# A nanobody against a Bacillus cereus group nucleotidyltransferase domain

The starting design is a nanobody (VHH) modelled across a helix and a neighbouring strand of its target, a nucleotidyltransferase domain-containing protein from the Bacillus cereus group. All structures and effects described here are a structural model's predictions, plausible but untested by experiment.

Target sequence: MNEKAQKELHTLVKQITNTNQEVVKVILFGSYAYGSPNEDSDFDLCVLVNDTVENVREIRKQIHLSVYEIMETPIDLMVYQVSKFKARASNVVTLEYKIDKEGVVLHGEQ

Starting nanobody: QVQLQESGGGLVQAGGSLRLSCKASGITLGPSFTTWYRQAPGKERELVALIFSGGFASTVDSVKGRFTISRDNVQNTVYLEMNNLKPEDTAVYYCNADVFRTNADYWGQGTQVTVSS

Backbone model:
């Protein structure tokens, strides 16, 4: 992952976490994490929120609104409660399994 | 009174090793984005290594494989392990912490690293 992308991700993660206290983890996946990104590649971000959050769609909308003015590279955003993510990631054929095993953790506990 | 204090610099022979420390007081480094920079005489300050709050760490190509950044949240300290040092690594090394929620970043005073041939 190149230096420009790392600076962009720093700015994005800071904005996401500062405006949304329910966020507990941010994981980068896709081409920037384990592939070969090109100029058309999006940042693929998986955001885990506290299980007390009932409306993940609302949180996803708030995150998009919070980063809209500052993002340079387009973002593909997935949001889960922690327990829901873990349940899906327990199945080795899911995208969530790959995110959990190979994703780059940008924010949150190890 | 937020303070970052670098230590661990000094004079070392080429091929040698040093470990720099950036110890924070008044803030917690765990939720921060921490960066090591260096500045050689007559040159612009340049990025050396960084660590995200989530623990992802990276170094620039010129020090890849020789330098490693890490964080100890119990000690509230970020380290720069420098191996196989070269004369061109001679510089003042600074740490910077961008602390989320405060809209402020903090700089240490720097520590001198001098690598003799």
């Amino acid at each position: 992952m190149n230096e420009k992308a790392q600076k962009e991700l720093h700015t994005l993660v800071k904005q996401i976490t500062n405006t949304n206290q329910e966020v507990v983890k941010v994981i980068l996946f896709g081409s920037y994490a384990y592939g070969s990104p090109n100029e058309d590649s999006d940042f693929d971000l998986c955001v885990l929120v506290n299980d007390t959050v009932e409306n993940v769609r609302e949180i996803r909308k708030q995150i998009h609104l919070s980063v809209y003015e500052i993002m340079e590279t387009p973002i593909d955003l997935m949001v889960y409660q922690v327990s829901k993510f873990k349940a899906r990631a327990s199945n080795v054929v899911t995208l969530e399994y790959k995110i959990d095993k190979e994703g780059v953790v940008l924010h949150g506990e190890q | 009174q937020v303070q970052l204090q670098e230590s661990g610099g000094g004079l070392v022979q080429a091929g040698g090793s040093l470990r720099l420390s950036c110890k924070a007081s008044g803030i917690t480094l765990g939720p921060s984005f921490t960066t090591w920079y260096r500045q050689a005489p007559g040159k612009e300050r340049e990025l050396v290594a960084l660590i995200f709050s989530g623990g992802f760490a990276s170094t620039v190509d010129s020090v890849k494989g020789r330098f490693t950044i890490s964080r100890d949240n119990v000690q509230n300290t970020v380290y720069l392990e420098m191996n196989n040092l070269k004369p061109e690594d001679t510089a003042v090394y600074y740490c910077n912490a961008d602390v989320f929620r405060t809209n402020a970043d903090y700089w240490g005073q720097g520590t001198q690293v001098t690598v003799s041939s």

Residues are numbered sequentially along each chain, without an antibody scheme. In the binder's CDR2, F52 lies between target helix residues Q6, L9 and H10 and target strand residue L106. Binder S53 and G54 hydrogen-bond to that strand, while F56 rests on target M1 and V104. From CDR1, F33 meets target H10. CDR3 follows the helix, with D98 and F100 against target H10 and K14, and R101 beside target N18. This design is the first incumbent, the best design so far, from which each variant is made and against which it is judged.

## 1. D98K

With D98K in CDR3, predicted affinity falls sharply. The aspartate hydrogen-bonds to target H10 and forms a salt bridge with target K14, whereas the variant has no reliable pose. Lysine probably turns that attraction into repulsion.

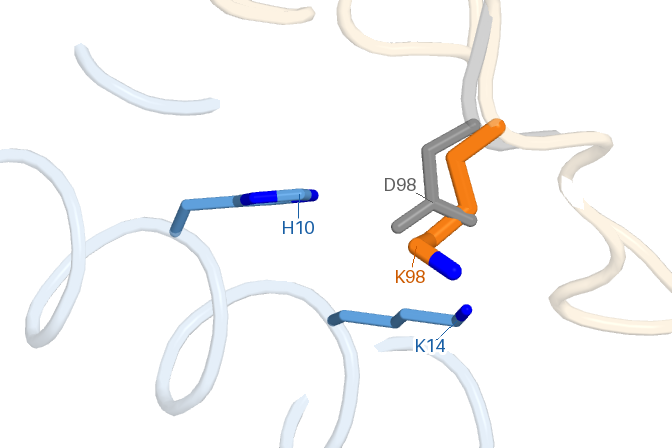
D98K laid onto the incumbent's pose, with the old side chain gray, the new one orange and target H10 and K14 blue. The close-ups each come from a single predicted structure, whose polar contacts are dashed; only those that persist from model to model count as bonds in the text.

## 2. F56R

The CDR2 variant F56R is predicted to bind far worse. Phenylalanine covers the nonpolar side chains of target M1 and V104, a surface that probably offers little compensation for stripping water from arginine. No dependable placement emerges.

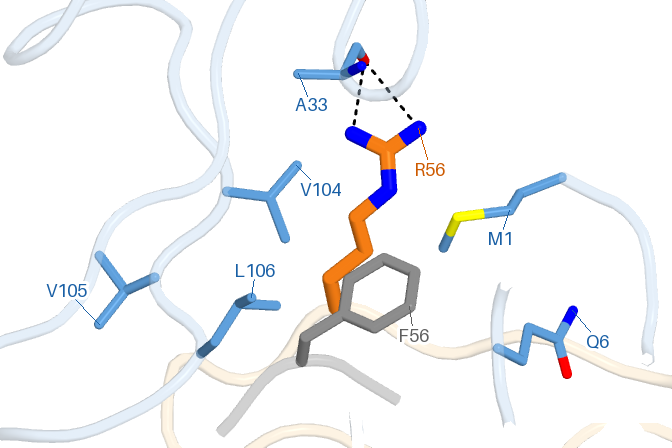
F56R near target M1, V104 and L106.

## 3. F52D, D98Y and F100H

Combining F52D in CDR2 with D98Y and F100H in CDR3 makes predicted affinity fall steeply. The variant gives up both phenylalanines' packing around target H10, along with the salt bridge to target K14, and its position becomes uncertain. Any of these losses could be responsible.

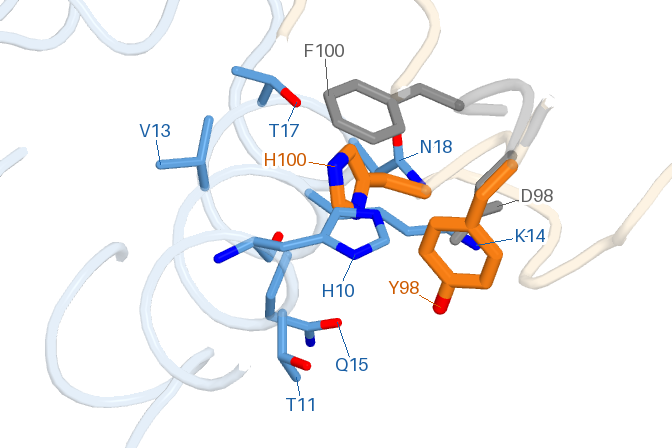
F100H and D98Y laid onto the incumbent's pose, near target H10, V13 and K14.

## 4. F56H

F56H is predicted to bind much worse. Histidine still offers a ring to target M1 and V104, but a smaller, more polar one, and no clear pose results. Aromatic character alone appears insufficient.

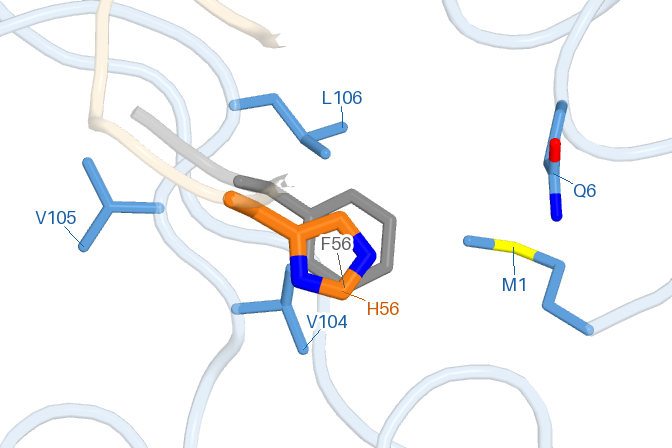
F56H beside target M1, V104 and L106.

## 5. F56W

Predicted affinity falls with F56W, though less than with arginine or histidine. Tryptophan keeps a broad nonpolar face for target M1 and V104, which may soften the loss, but its bulk may fit poorly. Its contacts cannot be assigned reliably, and F56 stays.

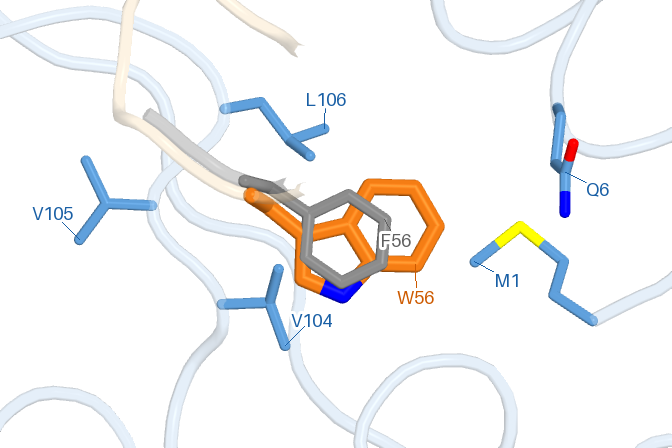
F56W with target M1, Q6 and V104.

## 6. F52I

The CDR2 substitution F52I brings a large fall in predicted affinity. The original ring spans target Q6, L9, H10 and L106, and without it the binder lacks a settled pose. Isoleucine is also hydrophobic, so reach and flat shape probably matter here.

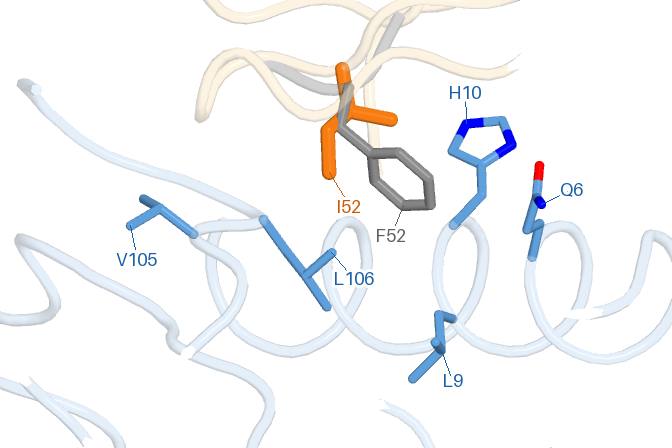
F52I laid onto the incumbent's pose, among target Q6, L9, H10 and L106.

## 7. R101E

With R101E in CDR3, the nanobody is predicted to bind far worse. Arginine's modelled contact is a hydrogen bond from its backbone to target N18, which glutamate could also make. That contact explains neither the fall nor the variant's uncertain placement.

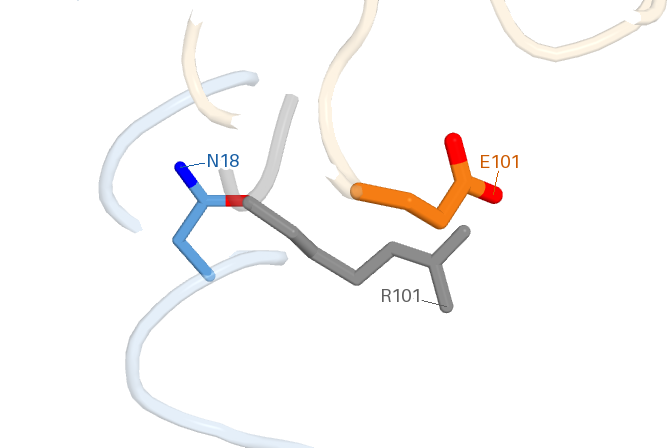
R101E beside target N18.

## 8. P31R, F33I and S58T

Predicted affinity rises when P31R and F33I in CDR1 accompany S58T in CDR2. Neither residue at binder position 31 keeps contact with the target. I33 takes over the packing against target H10, while T58 rests against target Q6 in place of serine's hydrogen bond.

Elsewhere, binder F52 reaches target V13, and the backbone of binder T59 hydrogen-bonds to target Q6. Against these gains, binder S53 loses its bond to target H107, and binder E46 approaches the like-charged target E3. The binder may be seated better overall, but no single substitution can take the credit. All three pass into the new incumbent.

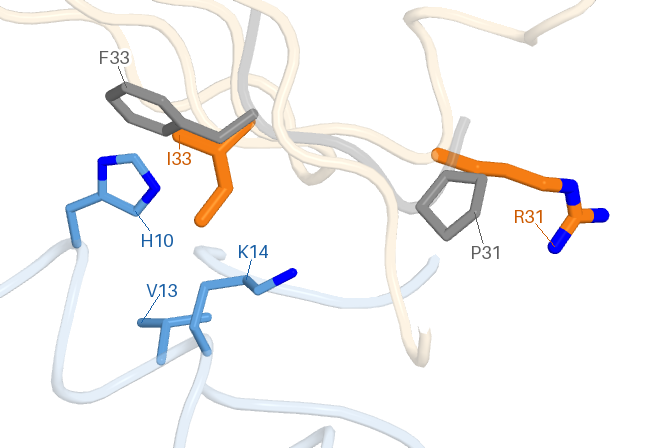
F33I and P31R, with target H10, V13 and K14.

## 9. F52R, G55R and F100Y

The variant carrying F52R and G55R in CDR2 and F100Y in CDR3 is predicted to bind much worse. In the incumbent, F52 nestles among target L9, H10, V13 and L106, G55 grazes target V105, and F100 now meets target H107. Charge in the largely nonpolar F52 site is a plausible cost, but the pose is unresolved and the effects inseparable.

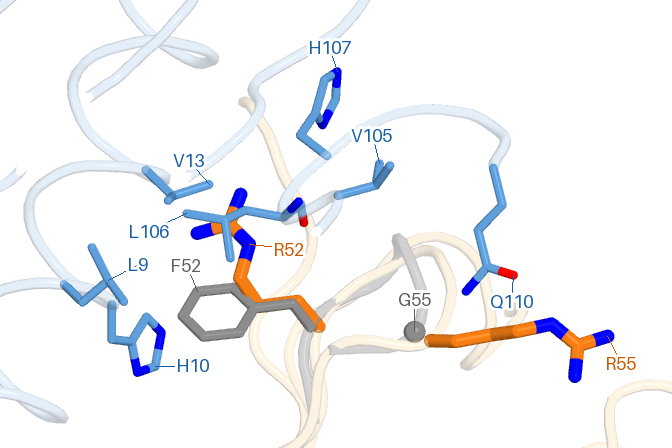
F52R and G55R laid onto the incumbent's pose, near target L9, V13, V105 and L106.

## 10. F56D

Predicted affinity falls heavily with F56D. The incumbent's ring covers target M1, V104 and L106, while the variant cannot be placed with confidence. Since both charges fare badly here, the patch seems to call for nonpolar contact.

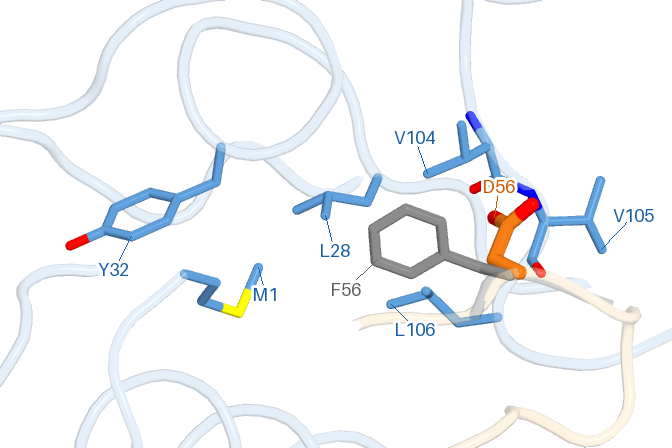
F56D laid onto the incumbent's pose, facing target M1, V104 and L106.

## 11. I33N, T35H and R101K

Together, I33N and T35H in CDR1 and R101K in CDR3 produce a steep fall in predicted affinity. Binder I33 lies against target H10, which T35 only brushes. Binder R101 now hydrogen-bonds to the backbone of target T17, N20 and V23, a network lysine may struggle to reproduce despite its matching charge. With no reliable pose, the CDR1 changes remain equally suspect.

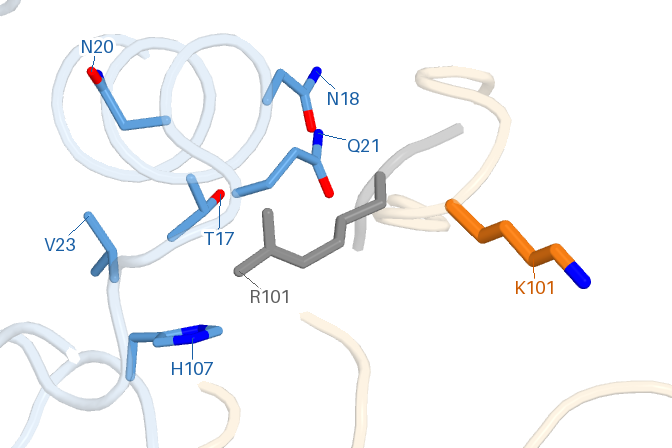
R101K laid onto the incumbent's pose, near target T17, N20, Q21 and V23.

## 12. V99P

The CDR3 variant V99P is predicted to bind better. Proline preserves valine's backbone hydrogen bond to target K14, and the backbone of binder T102 gains one to target N18. Because proline restricts backbone rotation, it may hold the loop in a shape suited to the helix. This variant becomes the incumbent.

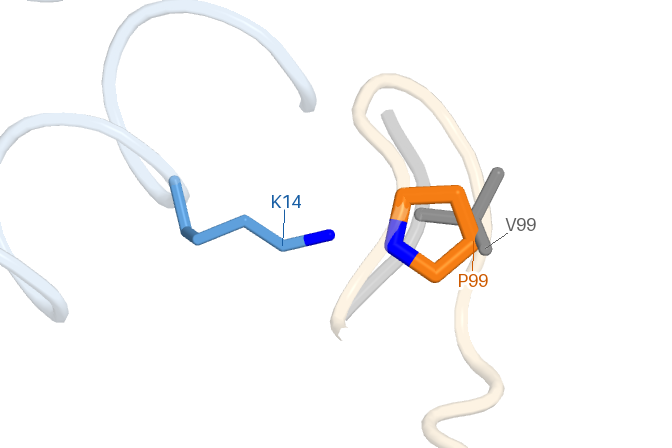
V99P beside target K14.

## 13. F52H, T58P and R101Q

With F52H and T58P in CDR2 and R101Q in CDR3, predicted affinity falls. Binder H52 retains target L9 and L106 but loses H10 and V13, while P58 still touches target Q6. Binder Q101 merely skims target N18, surrendering arginine's hydrogen bonds to target T17, N18, Q21 and V23. The thinner contacts at positions 52 and 101 are likely contributors, though neither is isolated.

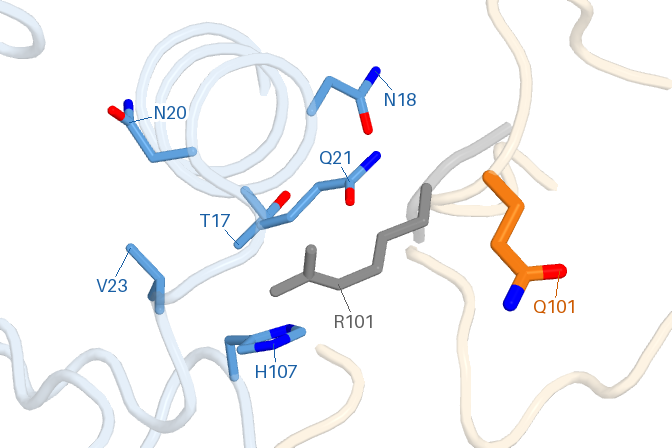
R101Q near target T17, N18, Q21 and V23.

## 14. G54S

G54S in CDR2 leaves predicted affinity essentially unchanged. Where glycine makes only glancing contact, serine presses against target V105 and L106 and hydrogen-bonds to their backbone. However, binder S53 loses its bond to the target L106 backbone, F56 leaves target M1, and R101 loses a bond to target Q21. Gains and losses apparently cancel, and the incumbent keeps glycine.

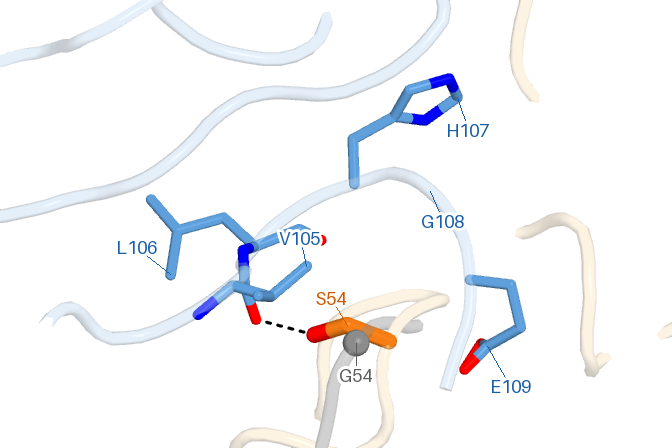
G54S along target V105, L106 and H107.

## 15. L50F, F52P and G55Y

The CDR2 combination L50F, F52P and G55Y is predicted to bind far worse. It enlarges the residues next to target H10 and V105 and removes the ring bridging target helix and strand. Crowding, lost packing or backbone distortion by proline could each explain why no clear pose remains.

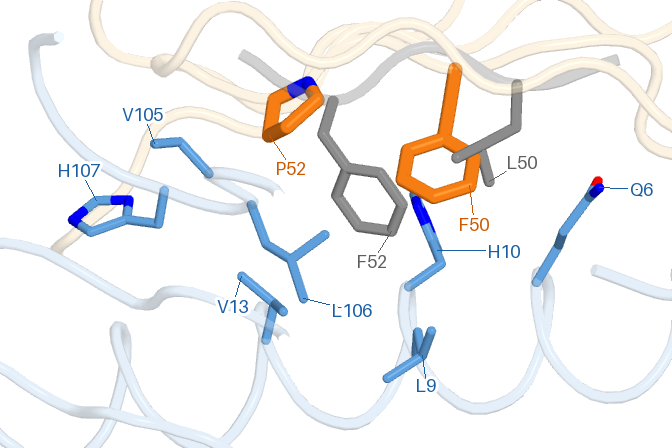
F52P and L50F near target L9, H10, V13 and L106.

## 16. T58V, D98E and F100V

Predicted affinity falls sharply with T58V in CDR2 plus D98E and F100V in CDR3. In the incumbent, T58 touches target Q6, D98 engages target H10 and K14, and F100 lies across target V13, K14 and H107. Glutamate's extra length might misplace the charge at position 98, but the pose is uncertain and either valine could contribute.

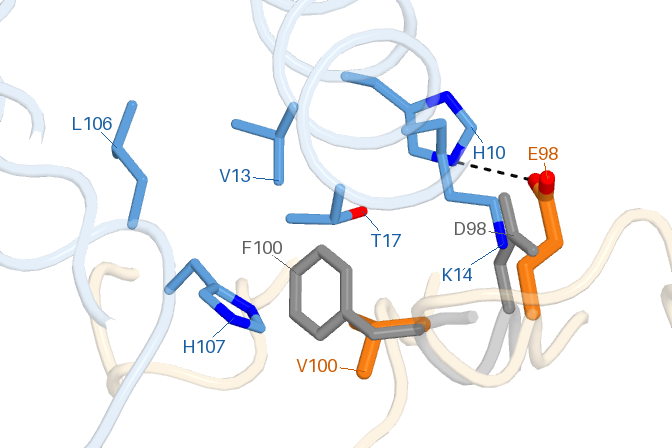
F100V and D98E with target H10, V13, K14 and H107.

## 17. T35K

T35K in CDR1 is predicted to bind much worse. Threonine scarcely reaches target H10, so lost contact explains little, and the variant has no trustworthy placement. A long, charged lysine may crowd the interface or disturb the nanobody itself.

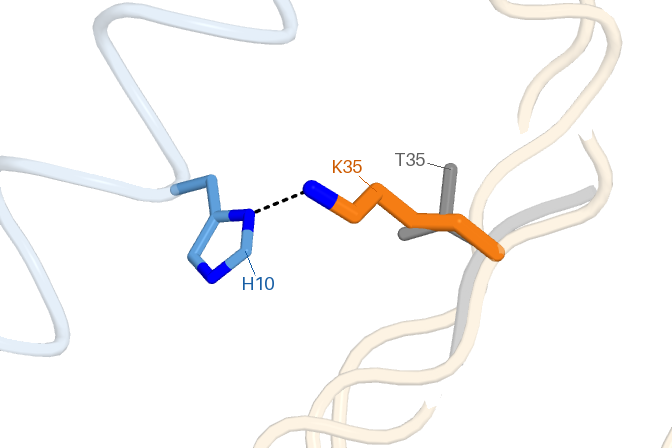
T35K near target H10.

## 18. I33L

A large fall in predicted affinity follows I33L in CDR1. Isoleucine fits against target H10 and K14, whereas its isomer yields no settled pose. Branching near the backbone may suit this incumbent, although the starting design accommodates phenylalanine here, and the contacts do not explain so large an effect.

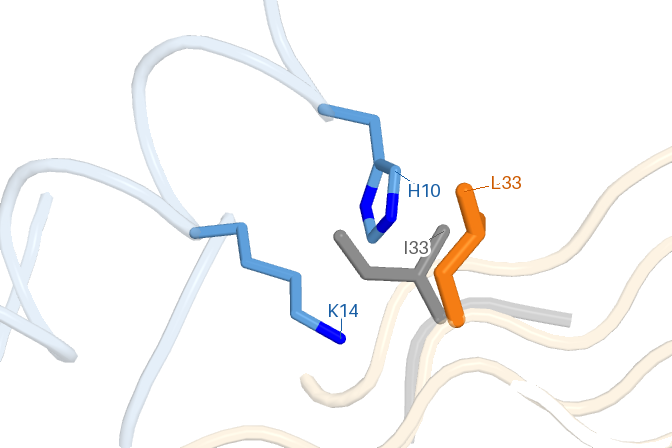
I33L beside target H10 and K14.

## 19. F100E

With F100E in CDR3, predicted affinity rises greatly. Glutamate gives up phenylalanine's packing against target V13 and K14, but stays against target H107 and adds a hydrogen bond to it. Binder F56 also gains a backbone-to-backbone bond with target V105, and R101 settles against target T17. A carboxylate is a good acceptor for a histidine NH, so this site probably rewards a matched polar partner over hydrophobic bulk. The substitution is kept.

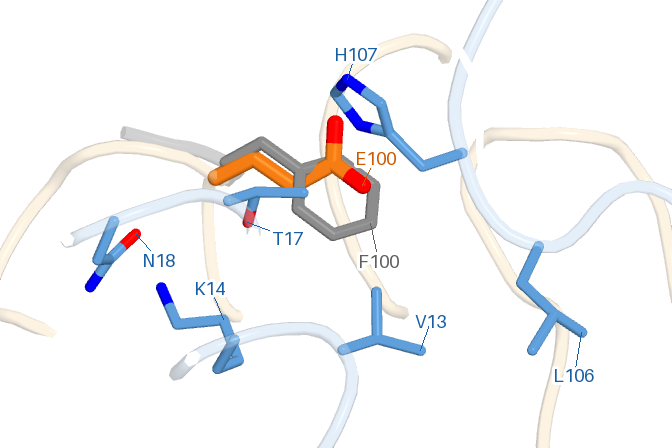
F100E with target V13, K14 and H107.

## What the target favors

The best design carries P31R, F33I, S58T, V99P and F100E. It is predicted to bind far better than the start, with a confidently modelled interface.

Final nanobody: QVQLQESGGGLVQAGGSLRLSCKASGITLGRSITTWYRQAPGKERELVALIFSGGFATTVDSVKGRFTISRDNVQNTVYLEMNNLKPEDTAVYYCNADPERTNADYWGQGTQVTVSS

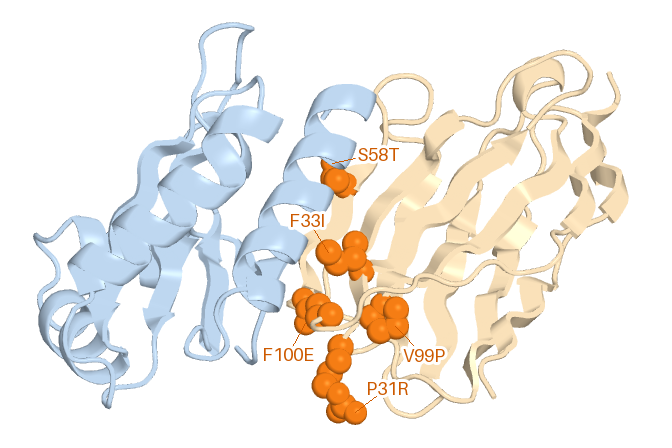
The whole final complex, with the target pale blue, the binder pale orange and side chains that differ from the start as orange spheres.

The predictions favor phenylalanine at binder position 52, between the target's helix and strand, and at 56, over target M1, V104 and L106. Binder residues 53 to 56 pair their backbone with target V105 and L106, and position 54 tolerates serine as well as glycine. Binder I33 and L50 pack around target H10, with T58 against target Q6.

In CDR3, they favor specific polar partners: aspartate at 98 for target H10 and K14, glutamate at 100 for target H107, and arginine at 101 for the target backbone at T17 and V23. Proline at 99 may steady this arrangement.

The predictions disfavor polar or charged replacements for the CDR2 phenylalanines, charge reversal at binder positions 98 and 101, and lysine at 35. Even the seemingly conservative I33L, F52I and F56W lower predicted affinity, suggesting that this target's packing sites select for shape as well as hydrophobicity.